Binder design against the MmcQ-like protein from Siphonobacter

Target sequence: MAVRYDTVRSLALEYPHVTEGLAYGTPSLHLGRKLLGRLQEDGQTLAIKLNPEERETYLEQAPDTFFLTDHYRNHPVILVDLTLVRLEDVELLLEKAWRFLASARQVKAYGQRVGKQ

Starting minibinder: NRRRRRRRERNQAYIARVKRLMEQGEREEARRLIYYFYDNLYAGASEDIQEEVLDLLIKLPPPQ

Backbone model:
Amino acid sequence: MAVRYDTVRSLALEYPHVTEGLAYGTPSLHLGRKLLGRLQEDGQTLAIKLNPEERETYLEQAPDTFFLTDHYRNHPVILVDLTLVRLEDVELLLEKAWRFLASARQVKAYGQRVGKQ
Amino acid sequence: NRRRRRRRERNQAYIARVKRLMEQGEREEARRLIYYFYDNLYAGASEDIQEEVLDLLIKLPPPQ
Repeated sequence: MAVRYDTVRSLALEYPHVTEGLAYGTPSLHLGRKLLGRLQEDGQTLAIKLNPEERETYLEQAPDTFFLTDHYRNHPVILVDLTLVRLEDVELLLEKAWRFLASARQVKAYGQRVGKQ
Repeated sequence: NRRRRRRRERNQAYIARVKRLMEQGEREEARRLIYYFYDNLYAGASEDIQEEVLDLLIKLPPPQ
């Protein structure tokens, strides 16, 4: 049940103001000027910003797929093994990450847009 | 007021140095500076500075 980075990128780019760039040689995803996430050099680990409370839920319930290393300390970041993660978890994670970083104005505008689908 | 201004200027200069090292490919030295910042300067930094350092941490490759 692997998820390719190309799929992560395609899903992320559908969110308002999200762009892809390079962060010192590897793909990075941004919300405006803020880093949303970055693909690590192994091509299989996604580092993504996440609300610490939601992060703890992932770490407790799926520690083989969602993890941390000492490099990231206690900061609001989670690592995702893309070779193990389920697509529906990536979809939920990207929305949670986007909402964590978005301004109140951006969240309000997004809610009005999706409510009119 | 002057103490807060001096601290902010020091932190901004620190971040600029880290960015220059990363642009130059000096990743191990950049990592050492980022870790030092977290251990010594981070708690006293404003929220915008903290967010910027977090972004640099994530952009930097983790140690092998």

Every structure and binding outcome described here is computed rather than measured.

Problem. The starting binder is the template, meaning the best design so far. Describe the predicted binding consequence of changing it by K59→V + P61→N.

Solution. Decline. In the binder's third helix, K59 rests against target A23, Y24 and L35, whereas valine reaches only target R38. In the following loop, asparagine trades proline's contact with target E41 for contact with Y72 and a hydrogen bond to R38. Binder Y38 and L54 also lose packing, so the new contacts apparently fail to repay the losses.

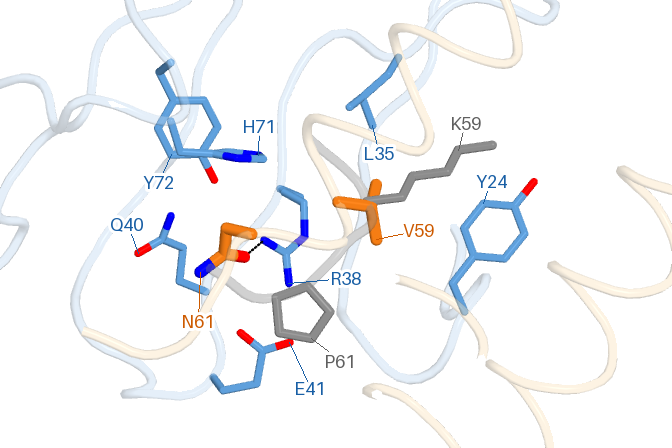
K59→V + P61→N near target Y24, R38 and Y72, with old side chains gray, new ones orange and target residues blue. The close-ups each come from a single predicted structure, whose polar contacts are dashed; the text counts only contacts that most of the models share.

Problem. Is the E23→R + I58→T variant predicted to strengthen or weaken binding?

Solution. Weaken it greatly, leaving no reliable bound structure. E23, in the first helix, only grazes target Y24, but I58, in the third, nestles against target L35, K49 and V77. Smaller, polar threonine probably serves that greasy patch poorly, though the charge reversal may contribute.

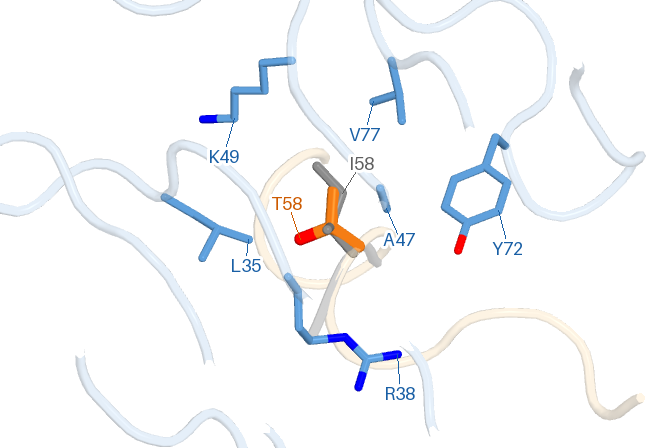
I58→T, laid onto the template's pose, beside target L35, K49 and V77.

Problem. Is Y35→E + D55→M + P61→Y deleterious to predicted binding?

Solution. Yes, severely, and the binder cannot be placed with confidence. Y35, in the second helix, lies against target H71 and hydrogen-bonds to it. D55, in the third, forms a salt bridge with target K49 and a hydrogen bond to the backbone of L35. Methionine cannot replace those polar links, and glutamate lacks tyrosine's ring, so several causes are plausible.

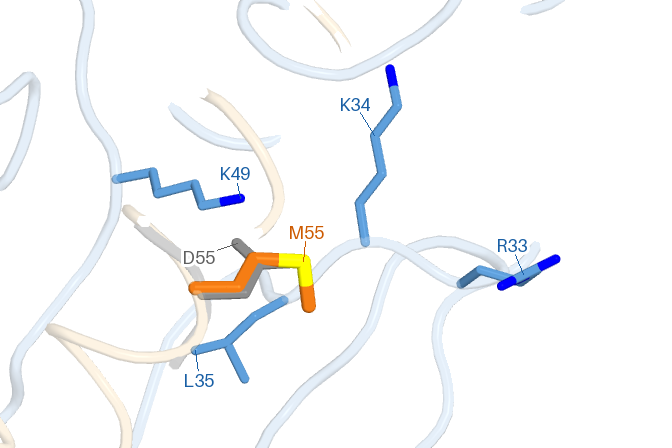
D55→M, laid onto the template's pose, beside target L35 and K49.

Problem. Classify predicted binding after M22→L + I58→L as increased, decreased or unchanged.

Solution. Decreased, with an uncertain pose. M22, in the first helix, touches target Y24. Both replacements remain hydrophobic, which suggests that shape matters: leucine branches differently from isoleucine and may fit less well against target L35 and V77.

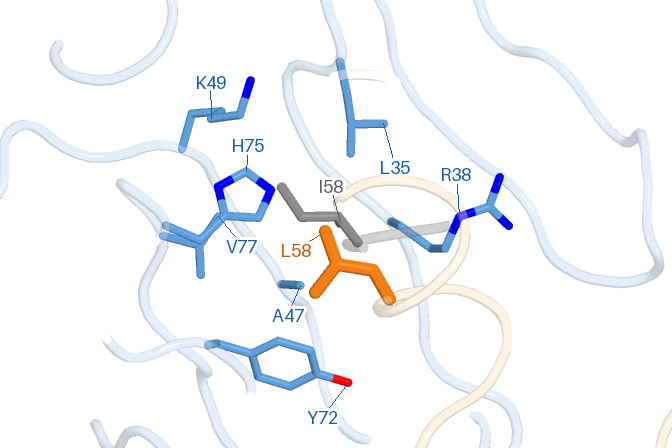
I58→L beside target L35, K49 and V77.

Problem. Describe briefly the predicted binding consequence of D55→N + P62→L + P63→E.

Solution. A steep decline, with no dependable pose. Asparagine keeps aspartate's size but lacks the charge that pairs with target K49. In the binder's tail, both prolines touch target H71, and P62 also meets Q40. Replacing these rigid residues may loosen the tail.

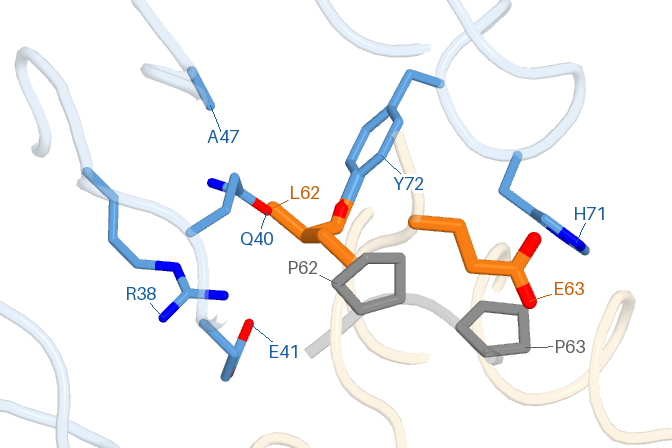
P62→L + P63→E near target Q40 and H71.

Problem. Is L57→I + P62→L predicted to strengthen or weaken binding?

Solution. Weaken it sharply, and no clear pose emerges. L57, in the third helix, sits against target H71 and H75, and its backbone hydrogen-bonds to H71. Isoleucine branches nearer the backbone and could disturb this fit, although losing P62 may matter as much.

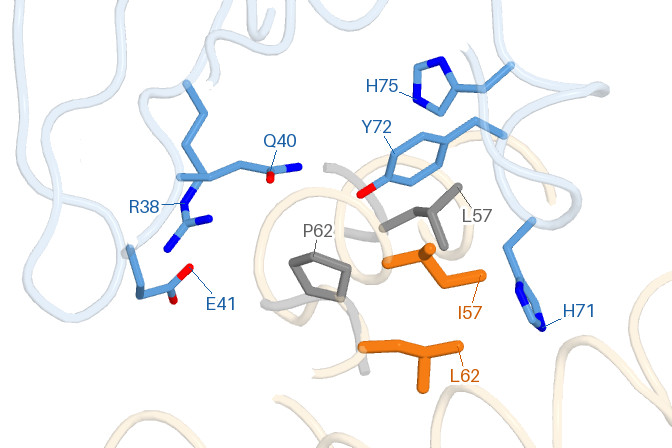
L57→I + P62→L near target Q40, H71 and H75.

Problem. Is V18→I + K59→A deleterious to predicted binding?

Solution. No; it is highly advantageous, and this variant becomes the template. Position 18, in the first helix, makes no lasting target contact with either residue. Alanine at 59 gives up target A23 and L35 but keeps Y24, and its backbone hydrogen-bonds to target R38. Binder E23 and L56 now settle against target Y24, and L57 against Y72. Removing a long, positive side chain near R38 plausibly allows a closer fit, though I18 could help internally.

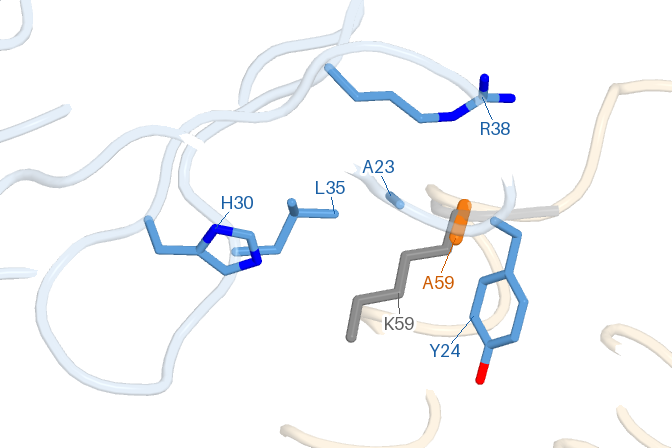
K59→A beside target Y24, L35 and R38.

Problem. Classify the effect of E23→R + Y38→R on predicted binding.

Solution. Greatly decreased. Binder position 23 still touches target Y24, and position 38, in the second helix, still touches H75. Binder L57 loses target Y72, but other contacts appear, so contacts alone do not explain the drop. Extra positive charge may be unwelcome on a surface bearing lysines and arginines.

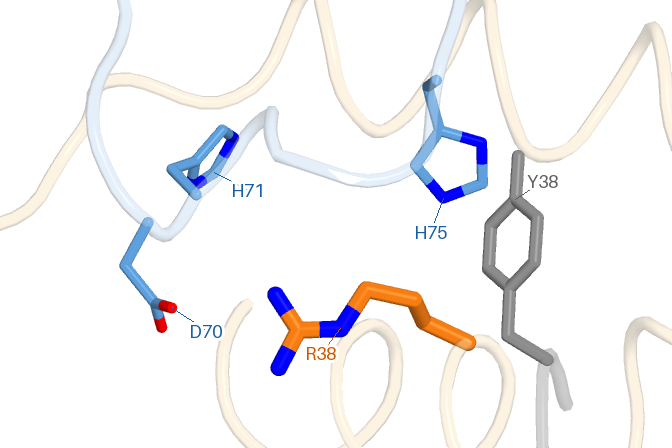
Y38→R near target D70, H71 and H75.

Problem. Describe briefly the predicted binding consequence of E51→K + L56→F + P61→V.

Solution. A large decline, without a trustworthy pose. E51, in the third helix, lies near target K34, where another lysine could be repelled. Phenylalanine may crowd the contact L56 makes with target Y24, and valine relaxes the loop beside target E41.

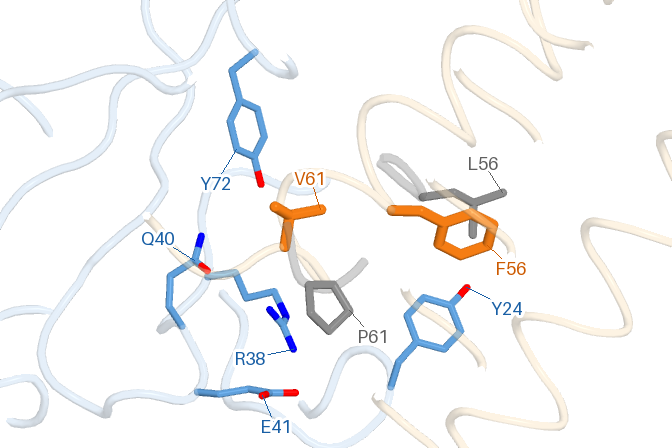
P61→V + L56→F near target Y24, R38 and E41.

Problem. Is K19→M + A59→W predicted to strengthen or weaken binding?

Solution. Weaken it considerably. Position 19, in the first helix, only brushes target Y24 before and after. Tryptophan keeps alanine's contacts and adds packing with target A23, S28, L35 and R38, yet binder Y35 loses its packing against H71. The bulky ring may shift the binder, so more contact need not mean a better fit.

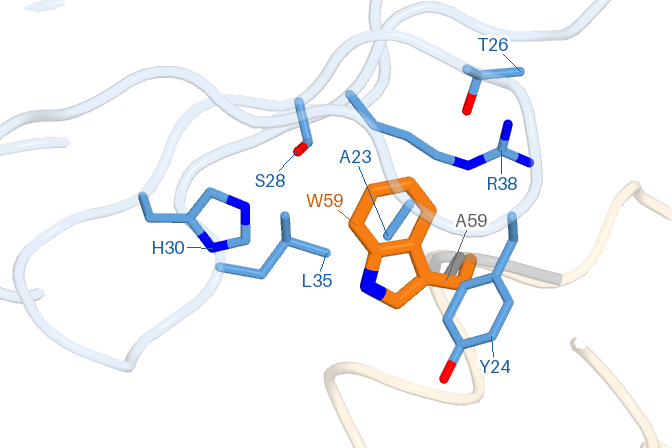
A59→W among target A23, Y24, S28, L35 and R38.

Problem. Is D55→V + P63→L deleterious to predicted binding?

Solution. Yes, strongly, and the binding mode becomes uncertain. Valine can neither pair with target K49 nor hydrogen-bond through its side chain to the L35 backbone. Leucine also replaces a proline resting on target H71, so the causes cannot be separated.

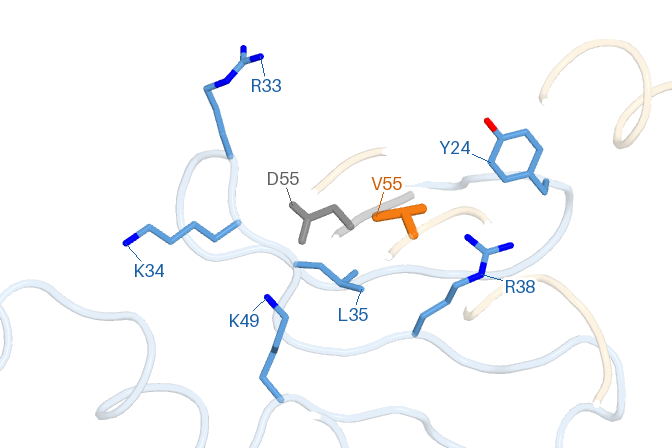
D55→V beside target L35 and K49.

Problem. Classify the effect of D55→Y + L56→R + L57→F on predicted binding.

Solution. Greatly decreased, with no convincing placement. The changes remove the charge facing target K49, put a charge where leucine meets Y24, and enlarge the residue fitted against H71, Y72 and H75. This stretch of helix probably has little room for such bulk.

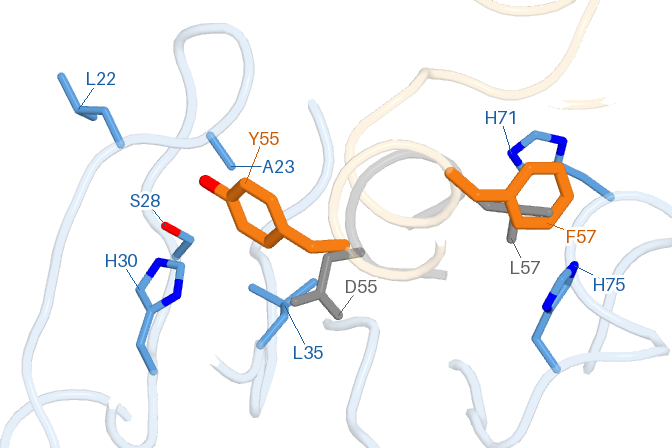
D55→Y + L57→F near target L35, H71 and H75.

Problem. Describe briefly the predicted binding consequence of Y35→H + E51→L + D55→N.

Solution. A steep decline, again with an unresolved pose. Histidine is shorter than tyrosine and may miss its hydrogen bond to target H71. The other changes strip negative charge from the helix facing target K34 and K49, which likely removes useful attraction.

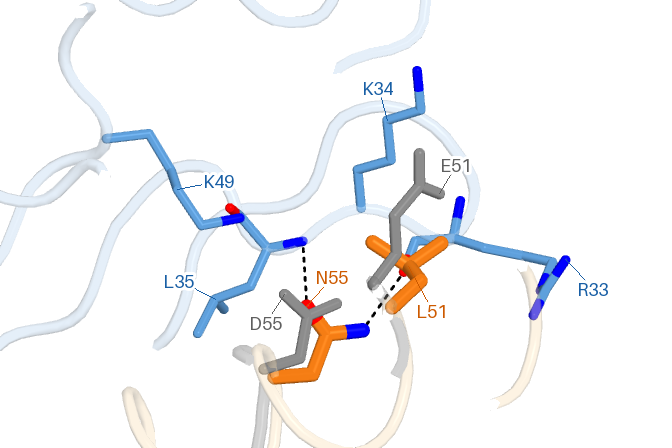
D55→N + E51→L beside target K34, L35 and K49.

Problem. Is D55→S + I58→T predicted to strengthen or weaken binding?

Solution. Weaken it greatly. Both new residues hydrogen-bond to target R38, but serine abandons L35 and K49, while threonine keeps L35, gains Y72 and loses K49 and V77. Binder A59 also loses its backbone bond to R38. New salt bridges, from binder E51 to target K49 and binder R27 to target E41, apparently cannot compensate.

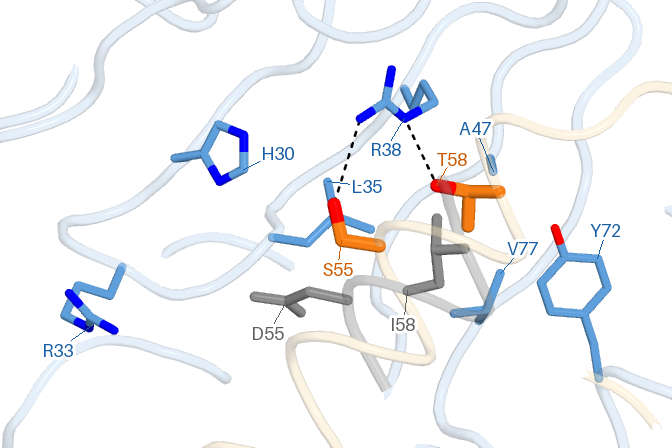
I58→T + D55→S near target L35, R38, Y72 and V77.

Problem. Is M22→S + R27→F deleterious to predicted binding?

Solution. No; it is advantageous, and both changes join the template. Serine keeps methionine's contact with target Y24. R27, in the second helix, has no stable partner, whereas phenylalanine reaches that same tyrosine. Binder L60 replaces E23 and L56 against Y24, and binder R31 meets target H71. Ring-to-ring packing is a plausible benefit, perhaps with serine making room.

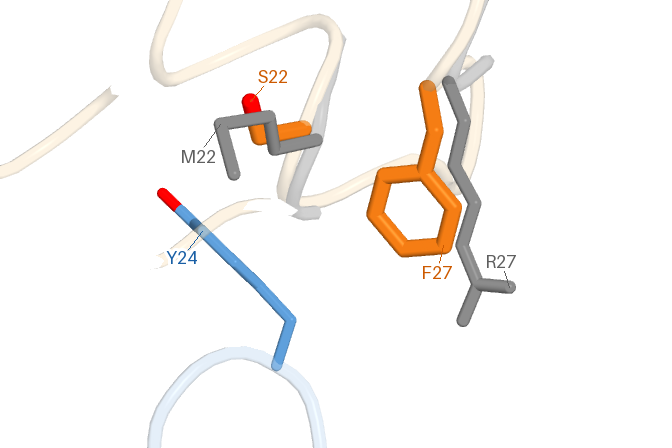
M22→S + R27→F beside target Y24.

Problem. Classify the effect of Y38→L + A59→W on predicted binding.

Solution. Greatly decreased, and the pose is no longer reliable. Leucine removes the flat ring lying against target H75. Tryptophan again puts bulk where alanine sits close to target Y24 and R38, a likely source of crowding.

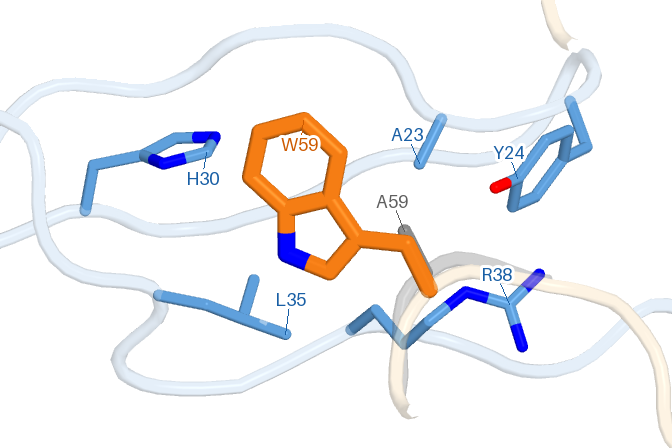
A59→W near target Y24, L35 and R38.

Problem. Describe briefly the predicted binding consequence of D55→L + L57→Q + A59→W.

Solution. A large decline, with no well-defined complex. Leucine at 55 cannot form the salt bridge to target K49, and glutamine brings polarity to the nonpolar contact with H71 and H75. With tryptophan at 59 as well, any of the changes could be responsible.

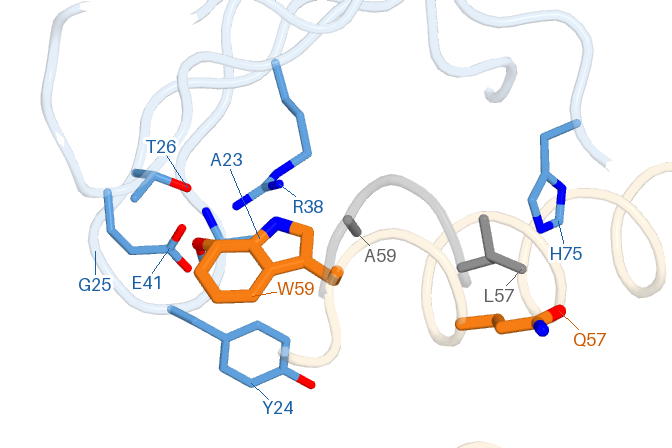
A59→W + L57→Q near target Y24, R38 and H75.

Problem. Is K19→Q + E51→Q + P61→I predicted to strengthen or weaken binding?

Solution. Weaken it sharply, leaving the pose in doubt. K19 and E51 only skim target Y24 and K34, respectively, while P61 touches E41. These modest contacts explain little, but loop rigidity or the charge at 51 may matter.

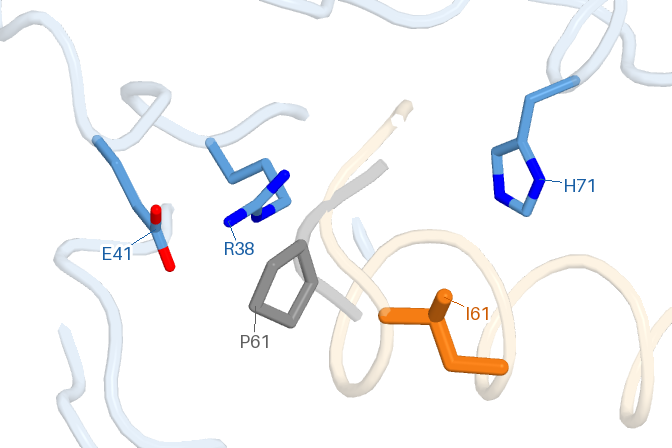
P61→I near target R38, E41 and H71.

Problem. Is Y38→F + Y42→A + L60→G deleterious to predicted binding?

Solution. No; it is advantageous, and the variant becomes the template. Phenylalanine keeps the contact with target H75, suggesting the hydroxyl is dispensable. Position 42, in the second helix, has no persistent target contact either way. Glycine, just beyond the third helix, gives up target Y24 but keeps its backbone bond to R38. Binder I58 regains a backbone bond to R38, and E51 forms a salt bridge with target K49, while the tail leaves target Q40 and E41. Glycine's flexibility may permit this adjustment, though no change is tested alone.

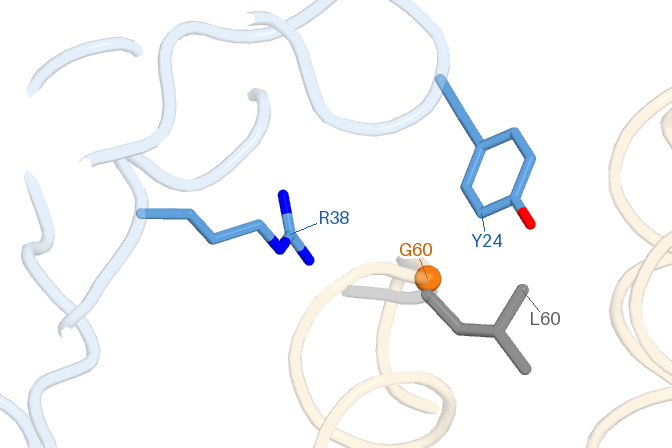
L60→G beside target Y24 and R38.

This last template is the best design overall. It carries V18→I + M22→S + R27→F + Y38→F + Y42→A + K59→A + L60→G, has a confidently modelled interface and is predicted to bind far better than the start.

Final sequence: NRRRRRRRERNQAYIARIKRLSEQGEFEEARRLIYYFFDNLAAGASEDIQEEVLDLLIAGPPPQ

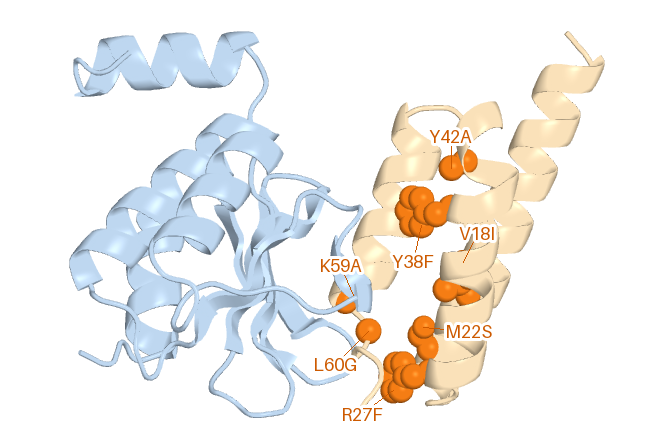
The whole final complex, with the target pale blue, the binder pale orange and side chains that differ from the start as orange spheres.

Since changes always come in groups, the preferences at single positions are inferences. The predictions favor an interface centred on the binder's third helix, with acidic E51 and D55 facing target K34 and K49, and D55 also bonding to the L35 backbone. Around them, nonpolar L54 meets target K49, H75 and P76, L57 meets H71, Y72 and H75, and I58 meets L35, K49 and V77. Small residues at binder positions 59 and 60 suit the stretch where the backbone bonds to target R38.

The predictions also favor aromatic rings in the second helix, with F27 against target Y24, Y35 against H71 and F38 against H75, and they favor keeping the tail prolines at 61 to 63. They argue against replacing D55, reshaping L57 or I58, adding bulk at 59, or introducing positive charge at 23, 38, 51 or 56.